# Substitutions in a minibinder against integrase

The target is integrase, possibly a single domain of it: MSKPFDMELFLGGVLSGSYSTRQRHLRQAKAIQVAIFNRWHKDNPWAWQQKHLAWFLNHHVNSYAESTRYYYLLTIHFLTLRLGKPWRFEG

The starting binder is: HFSLEDIKEARRLFKQFEKMFKRFLKEAKKKNIPDLVRQLKIYRKDAKAQYKKIDEDPKKVVDYLKRALRFLKQLFDFKIQQHKEEQEEQQQQQ

All structures and binding outcomes here come from computation, with nothing measured in an experiment.

## 1. Phe71Trp + Phe78Asp

Both substitutions lie in the binder's third helix. Phe71 rests against target Phe5, Leu9, Phe10 and Trp46, and Phe78 against target Trp46 and Ala47.

The mutant is predicted to bind far more weakly than the starting design. It has no reliable placement on the target, so its contacts are unknown. Tryptophan may crowd the nonpolar patch, and aspartate may put a charge where it is costly to bury.

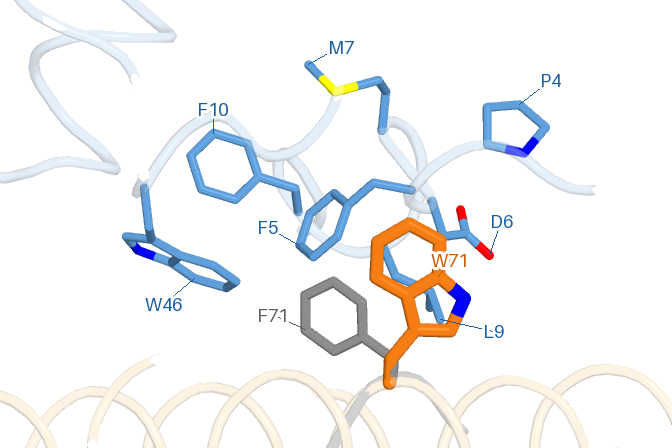
Phe71Trp overlaid on the earlier pose, with the old side chain gray, the new one orange, and target residues including Phe5, Leu9, Phe10 and Trp46 blue. Each close-up shows one of several predicted models, with close polar atoms joined by dashes; the discussion ignores those that don't recur across predictions.

## 2. Phe71Leu + Lys79Phe

Binder Phe71, on that nonpolar patch, becomes the smaller leucine. Lys79, which lies against target Trp46 farther along helix 3, becomes aromatic.

The pair is predicted to improve binding and is carried forward as the best design so far. Leu71 touches target Leu9 and Trp46, and Phe79 meets Trp46. Binder Ile42 now contacts target Arg82, which also gains a salt bridge from binder Asp46. Phenylalanine plausibly suits the tryptophan ring better than lysine does, although this mutant cannot separate the substitutions.

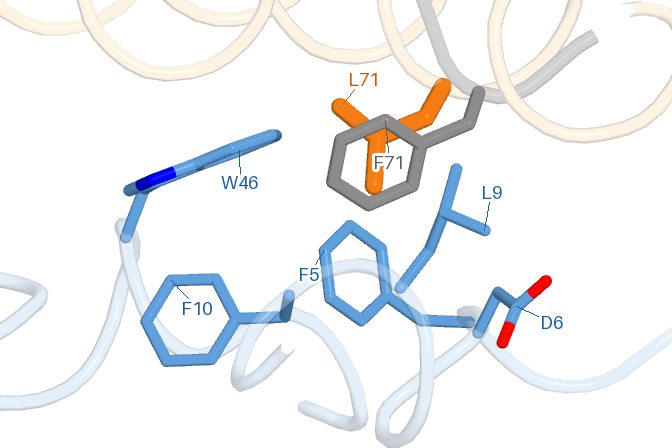
Phe71Leu beside target Phe5, Asp6, Leu9, Phe10 and Trp46.

## 3. Asp46Arg + Arg67Lys

Binder Asp46, in helix 2, pairs with target Arg82. Binder Arg67, in helix 3, forms salt bridges with target Asp6 and Glu8 and leans on Leu9.

This mutant comes out far behind the best design so far in the prediction, with no dependable bound structure. Arginine at 46 may repel target Arg82. Lysine at 67 keeps the charge but lacks arginine's broad hydrogen-bonding group, so either change could be responsible.

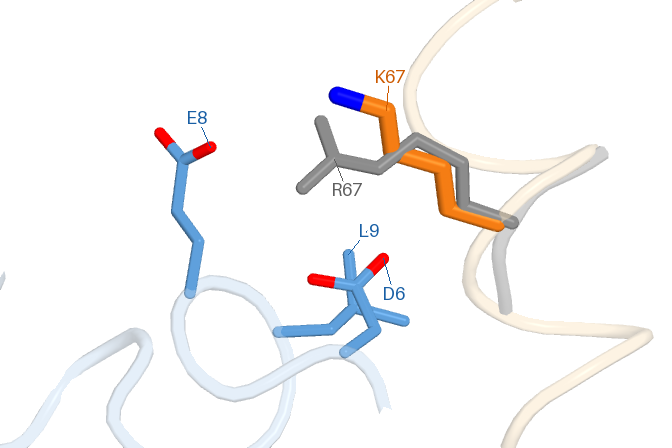
Arg67Lys overlaid on the earlier pose, near target Asp6, Glu8 and Leu9.

## 4. Ala68Arg

Ala68, in binder helix 3, only grazes target Leu9.

Arginine here is predicted to destabilize the complex greatly, and the binder's position becomes uncertain. There is probably too little room for a long, charged side chain. A residue that makes little contact can still be hard to replace.

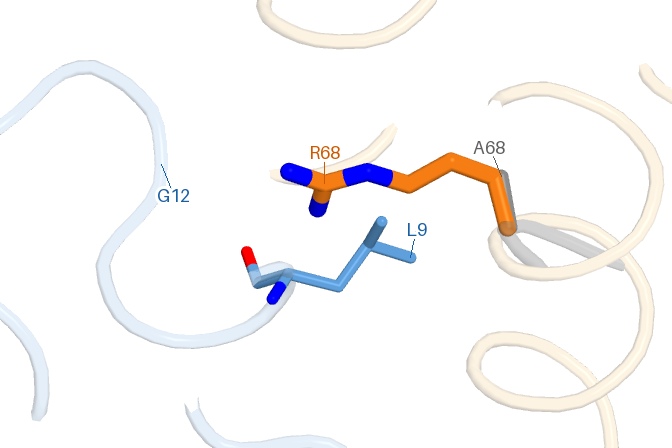
Ala68Arg superimposed on the earlier pose, with target Leu9 and Gly12.

## 5. Arg67Ile + Ala68Met

Nonpolar side chains replace binder Arg67, the partner of target Asp6 and Glu8, and its neighbor Ala68, at the edge of target Leu9.

Predicted binding is much weaker, and no convincing complex emerges. Isoleucine cannot form salt bridges, while methionine may run into the space limit suggested by mutant 4.

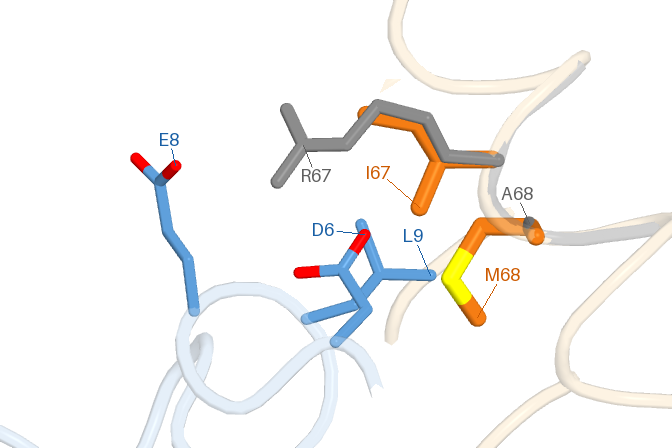
Arg67Ile + Ala68Met overlaid on the earlier pose, beside target Asp6, Glu8 and Leu9.

## 6. Tyr43Val + Arg67Trp

Tyr43, in binder helix 2, hydrogen-bonds to the backbone of target Phe10 and lies against Phe10 and Trp46. It changes together with Arg67, which bridges target Asp6 and Glu8.

The substitutions are predicted to impair binding severely, leaving no trustworthy contacts to inspect. Tryptophan offers the acids no positive charge, a likely cost, but shortening residue 43 may also contribute.

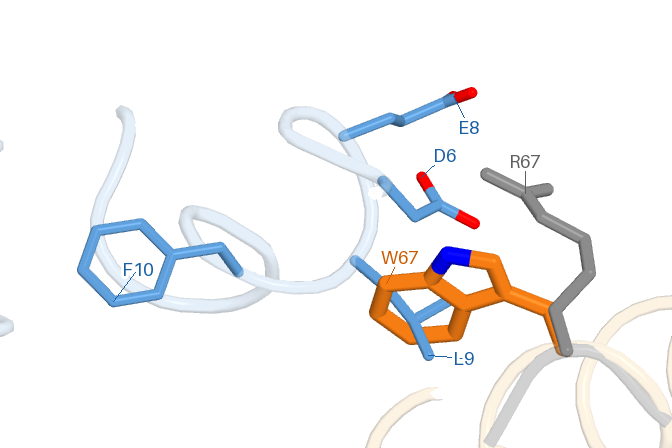
Arg67Trp placed on the earlier pose, with target Asp6, Glu8, Leu9 and Phe10.

## 7. Lys59Ala + Phe79Lys

Lys59, in binder helix 3, has no consistent contact with the target. Phe79, against target Trp46, reverts to lysine.

The mutant is predicted to bind more weakly. Lys79 still reaches Trp46 and Ala59 remains unengaged, but binder Ile42 loses its contact with target Arg82. Together with mutant 2, this suggests a preference for phenylalanine at 79, though an indirect effect of Lys59Ala remains possible.

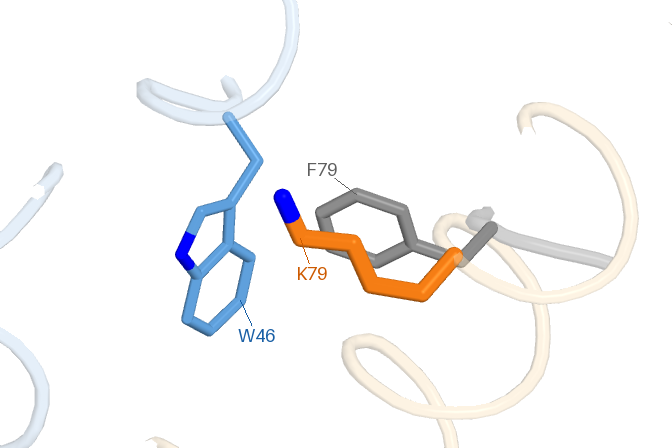
Phe79Lys next to target Trp46.

## 8. Arg38Glu + Arg67Glu

Both substitutions reverse a binder charge. Arg38, in helix 2, brushes target Leu83 and Gly84, while Arg67 pairs with target Asp6 and Glu8.

In the prediction, the mutant falls far behind and finds no well-defined binding arrangement. Repulsion between Glu67 and the target's acids is a likely cause; the share of Arg38Glu is unknown.

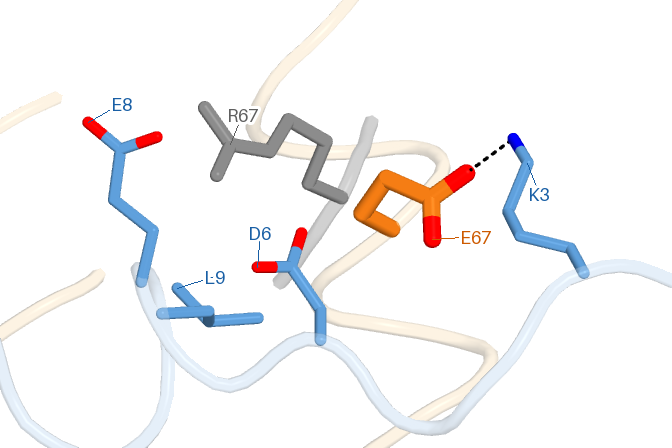
Arg67Glu with target Lys3, Asp6, Glu8 and Leu9.

## 9. Ile42Asp + Phe78Val

Ile42, in binder helix 2, rests on target Arg82, and binder Phe78 covers target Trp46 and Ala47.

These changes are predicted to diminish binding sharply. Asp42 forms a salt bridge with Arg82, and Val78 touches target Asn44 and Trp46. Binder Asp35, Leu36 and Gln39 gain contacts, but binder Asp46 loses its salt bridge, and Tyr43 and Leu71 part from target Trp46. The new ion pair thus appears merely to replace an old one, while packing around the tryptophan may suffer.

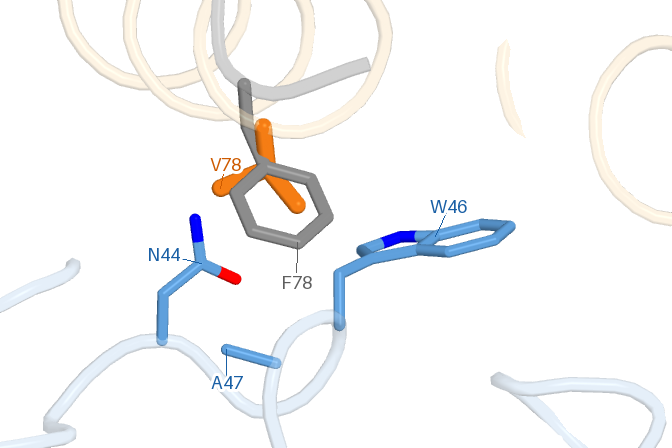
Phe78Val beside target Asn44, Trp46 and Ala47.

## 10. Gln39Leu + Asp46Phe

In binder helix 2, Gln39 hydrogen-bonds to target Trp46 and the backbone of Arg82, and Asp46 pairs with that arginine's charge.

Predicted binding is about the same, and the mutant is not carried forward. Leu39 lies against target Trp46 and Phe46 against target Gly12. Target Arg82 gains a hydrogen bond from binder Tyr43 but loses contact with Ile42. The new interactions seem roughly to offset those lost.

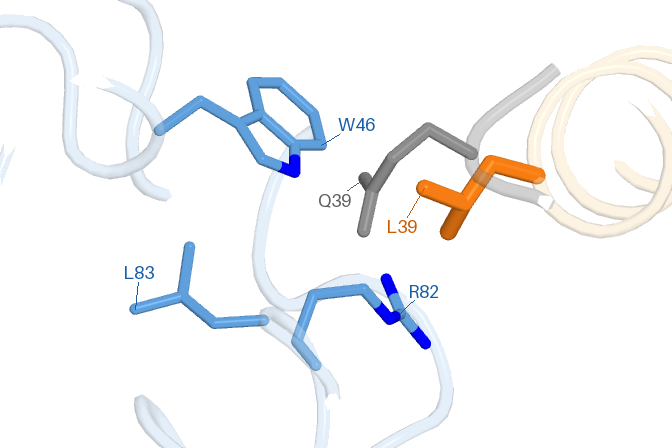
Gln39Leu with target Trp46, Arg82 and Leu83.

## 11. Arg67Leu

Here binder Arg67, which engages target Asp6, Glu8 and Leu9, changes alone.

Leucine is predicted to destabilize the complex severely, and the binder cannot be placed with confidence. This isolates position 67: losing the arginine is enough for a large predicted loss. Leucine could in principle still touch Leu9, so the missing salt bridges are the likeliest explanation.

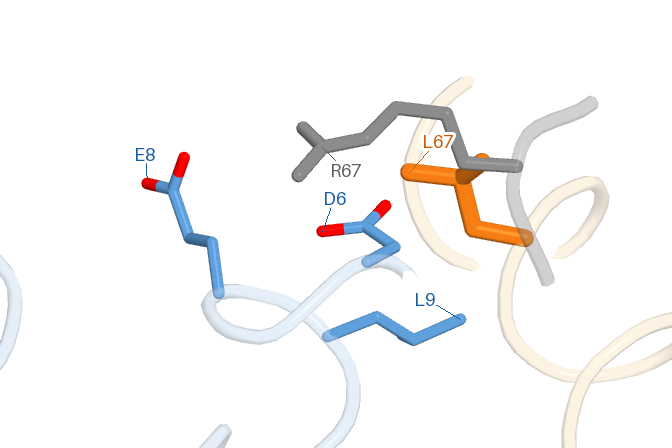
Arg67Leu near target Asp6, Glu8 and Leu9.

## 12. Ala68Ser + Leu75Tyr

In binder helix 3, Ala68 lightly contacts target Leu9, and Leu75 sits against target Trp46.

The prediction puts this mutant far behind, without a credible docked position. Tyrosine may be too bulky beside the tryptophan, and serine is more polar and less favorable in a helix than alanine. Their effects cannot be told apart.

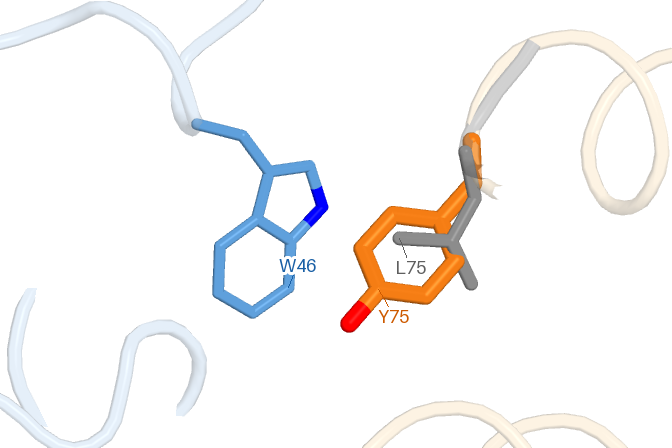
Leu75Tyr beside target Trp46.

## 13. Leu71Phe + Phe78Ile

Binder Leu71, touching target Leu9 and Trp46, returns to phenylalanine. Phe78, on target Trp46 and Ala47, becomes isoleucine.

The mutant comes out roughly level in the prediction, so the best design so far stands. Phe71 meets target Phe5, Leu9 and Phe10, and Ile78 stays on Trp46. Binder Gln82 gains a hydrogen bond to that tryptophan's backbone, while Gln39 loses its hydrogen bonds and Ile42 leaves target Arg82. Both sites may accept several nonpolar shapes, or opposing effects may cancel.

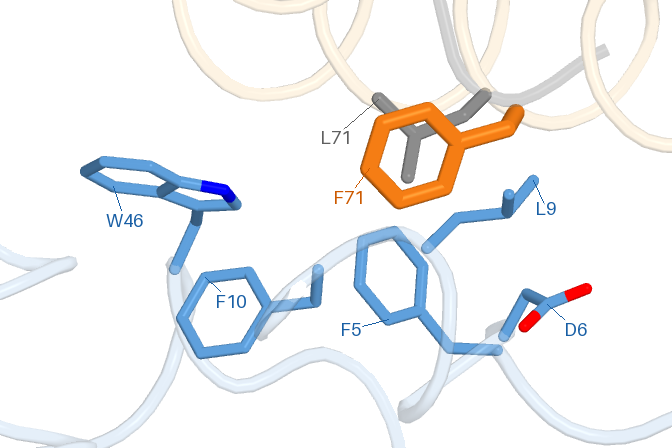
Leu71Phe among target Phe5, Asp6, Leu9, Phe10 and Trp46.

## 14. Arg70Tyr + Leu75Ile

Arg70, in binder helix 3, lies near another positive charge, target Lys3. Binder Leu75 contacts target Trp46.

Together the substitutions are predicted to impair binding. Tyr70 finds no steady partner, and Ile75 touches target Phe5 instead. Binder Gln39 and Tyr43 lose their contacts with Trp46, and Tyr43 also loses its hydrogen bond to target Phe10. Any relief of repulsion is apparently outweighed, perhaps by the disturbance around the tryptophan.

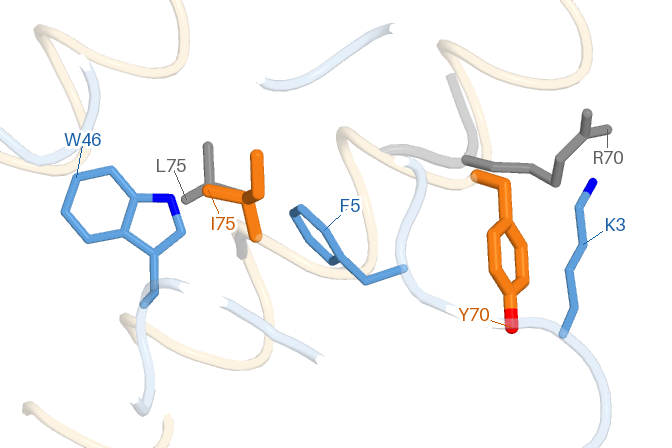
Arg70Tyr + Leu75Ile with target Lys3, Phe5 and Trp46.

## 15. Tyr43Leu

Binder Tyr43 lies against target Phe10 and Trp46 and hydrogen-bonds to the Phe10 backbone. Leucine replaces it.

This mutant is predicted to bind more tightly and becomes the best design so far. Leu43 only skims target Leu9. Binder Gln39 trades its hydrogen bond to the backbone of target Arg82 for bonds to that side chain and the Leu83 backbone. Binder Asp46 loses its salt bridge, and Arg38 approaches the like charge of target Lys85. These contacts do not clearly explain the gain; leucine may let the helices settle differently.

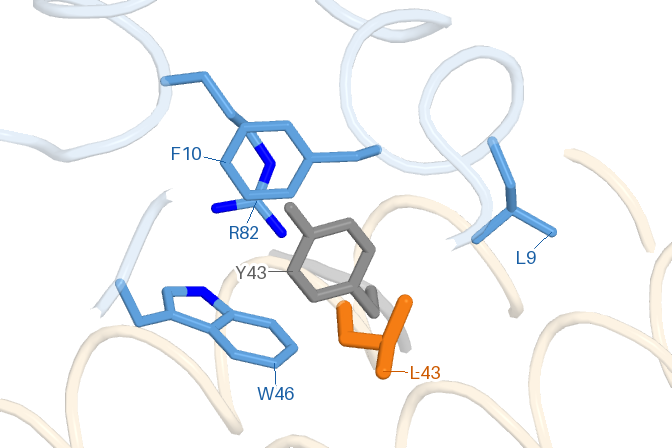
Tyr43Leu with target Leu9, Phe10, Trp46 and Arg82.

## 16. Leu71Pro

In the best design so far, binder Leu71 now reaches target Phe5, Leu9, Phe10 and Trp46.

Proline is predicted to diminish binding drastically, and no reliable complex results. Lacking a backbone amide hydrogen, it probably distorts helix 3 at the center of the interface.

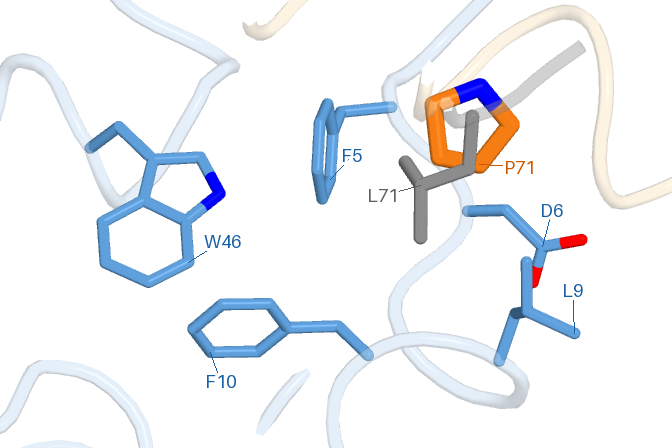
Leu71Pro beside target Phe5, Asp6, Leu9, Phe10 and Trp46.

## 17. Leu71Ile + Leu75Ala

Binder Leu71, on the same nonpolar patch, becomes its isomer. One helical turn away, Leu75, against target Trp46, shrinks to alanine.

The pair is predicted to stabilize the complex, and both substitutions are kept. Ile71 retains target Phe5, Leu9, Phe10 and Trp46, and Ala75 still touches Trp46. Binder Arg38 is no longer close to target Lys85, and Gln39 loses its bond to target Leu83. A snugger fit or reduced repulsion might explain the gain, but neither substitution can be credited alone.

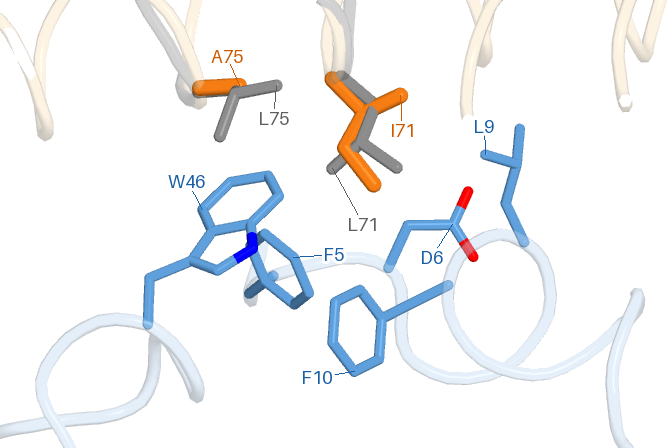
Leu71Ile + Leu75Ala with target Phe5, Asp6, Leu9, Phe10 and Trp46.

## What this target wants from a binder

The overall best design is mutant 17, carrying Tyr43Leu + Phe71Ile + Leu75Ala + Lys79Phe. It is predicted to bind far more tightly than the starting design, with a confidently modelled interface.

Its sequence is: HFSLEDIKEARRLFKQFEKMFKRFLKEAKKKNIPDLVRQLKILRKDAKAQYKKIDEDPKKVVDYLKRALRILKQAFDFFIQQHKEEQEEQQQQQ

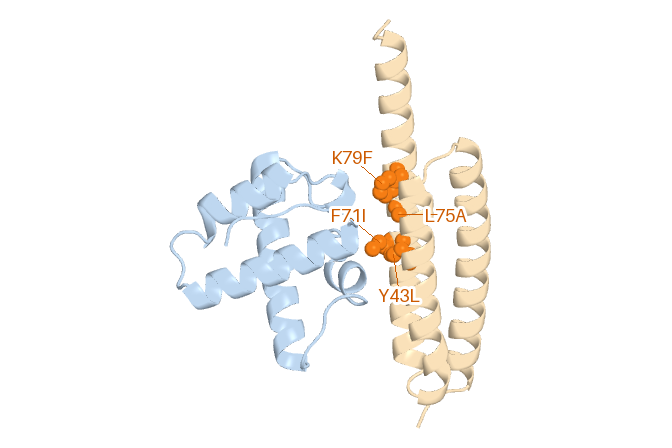
The whole final complex, with the target pale blue, the binder pale orange, and side chains that differ from the start as orange spheres.

The predictions favor an interface carried mainly by binder helix 3. Position 67 calls for arginine facing target Asp6 and Glu8. Position 71 suits a nonpolar residue, such as isoleucine or leucine, against target Phe5, Leu9, Phe10 and Trp46, with binder Tyr64 also covering Leu9. Around target Trp46, the favored combination is alanine at 75 and phenylalanines at 78 and 79. On helix 2, leucine is preferred to tyrosine at 43, while Gln39 and Ile42 engage target Arg82 through contacts that appear more exchangeable.

The predictions argue against replacing Arg67, putting a long, charged residue at 68, or placing proline at 71. Tryptophan at 71, tyrosine at 75, aspartate at 42, and aspartate or valine at 78 also look risky, although each appears only alongside another substitution.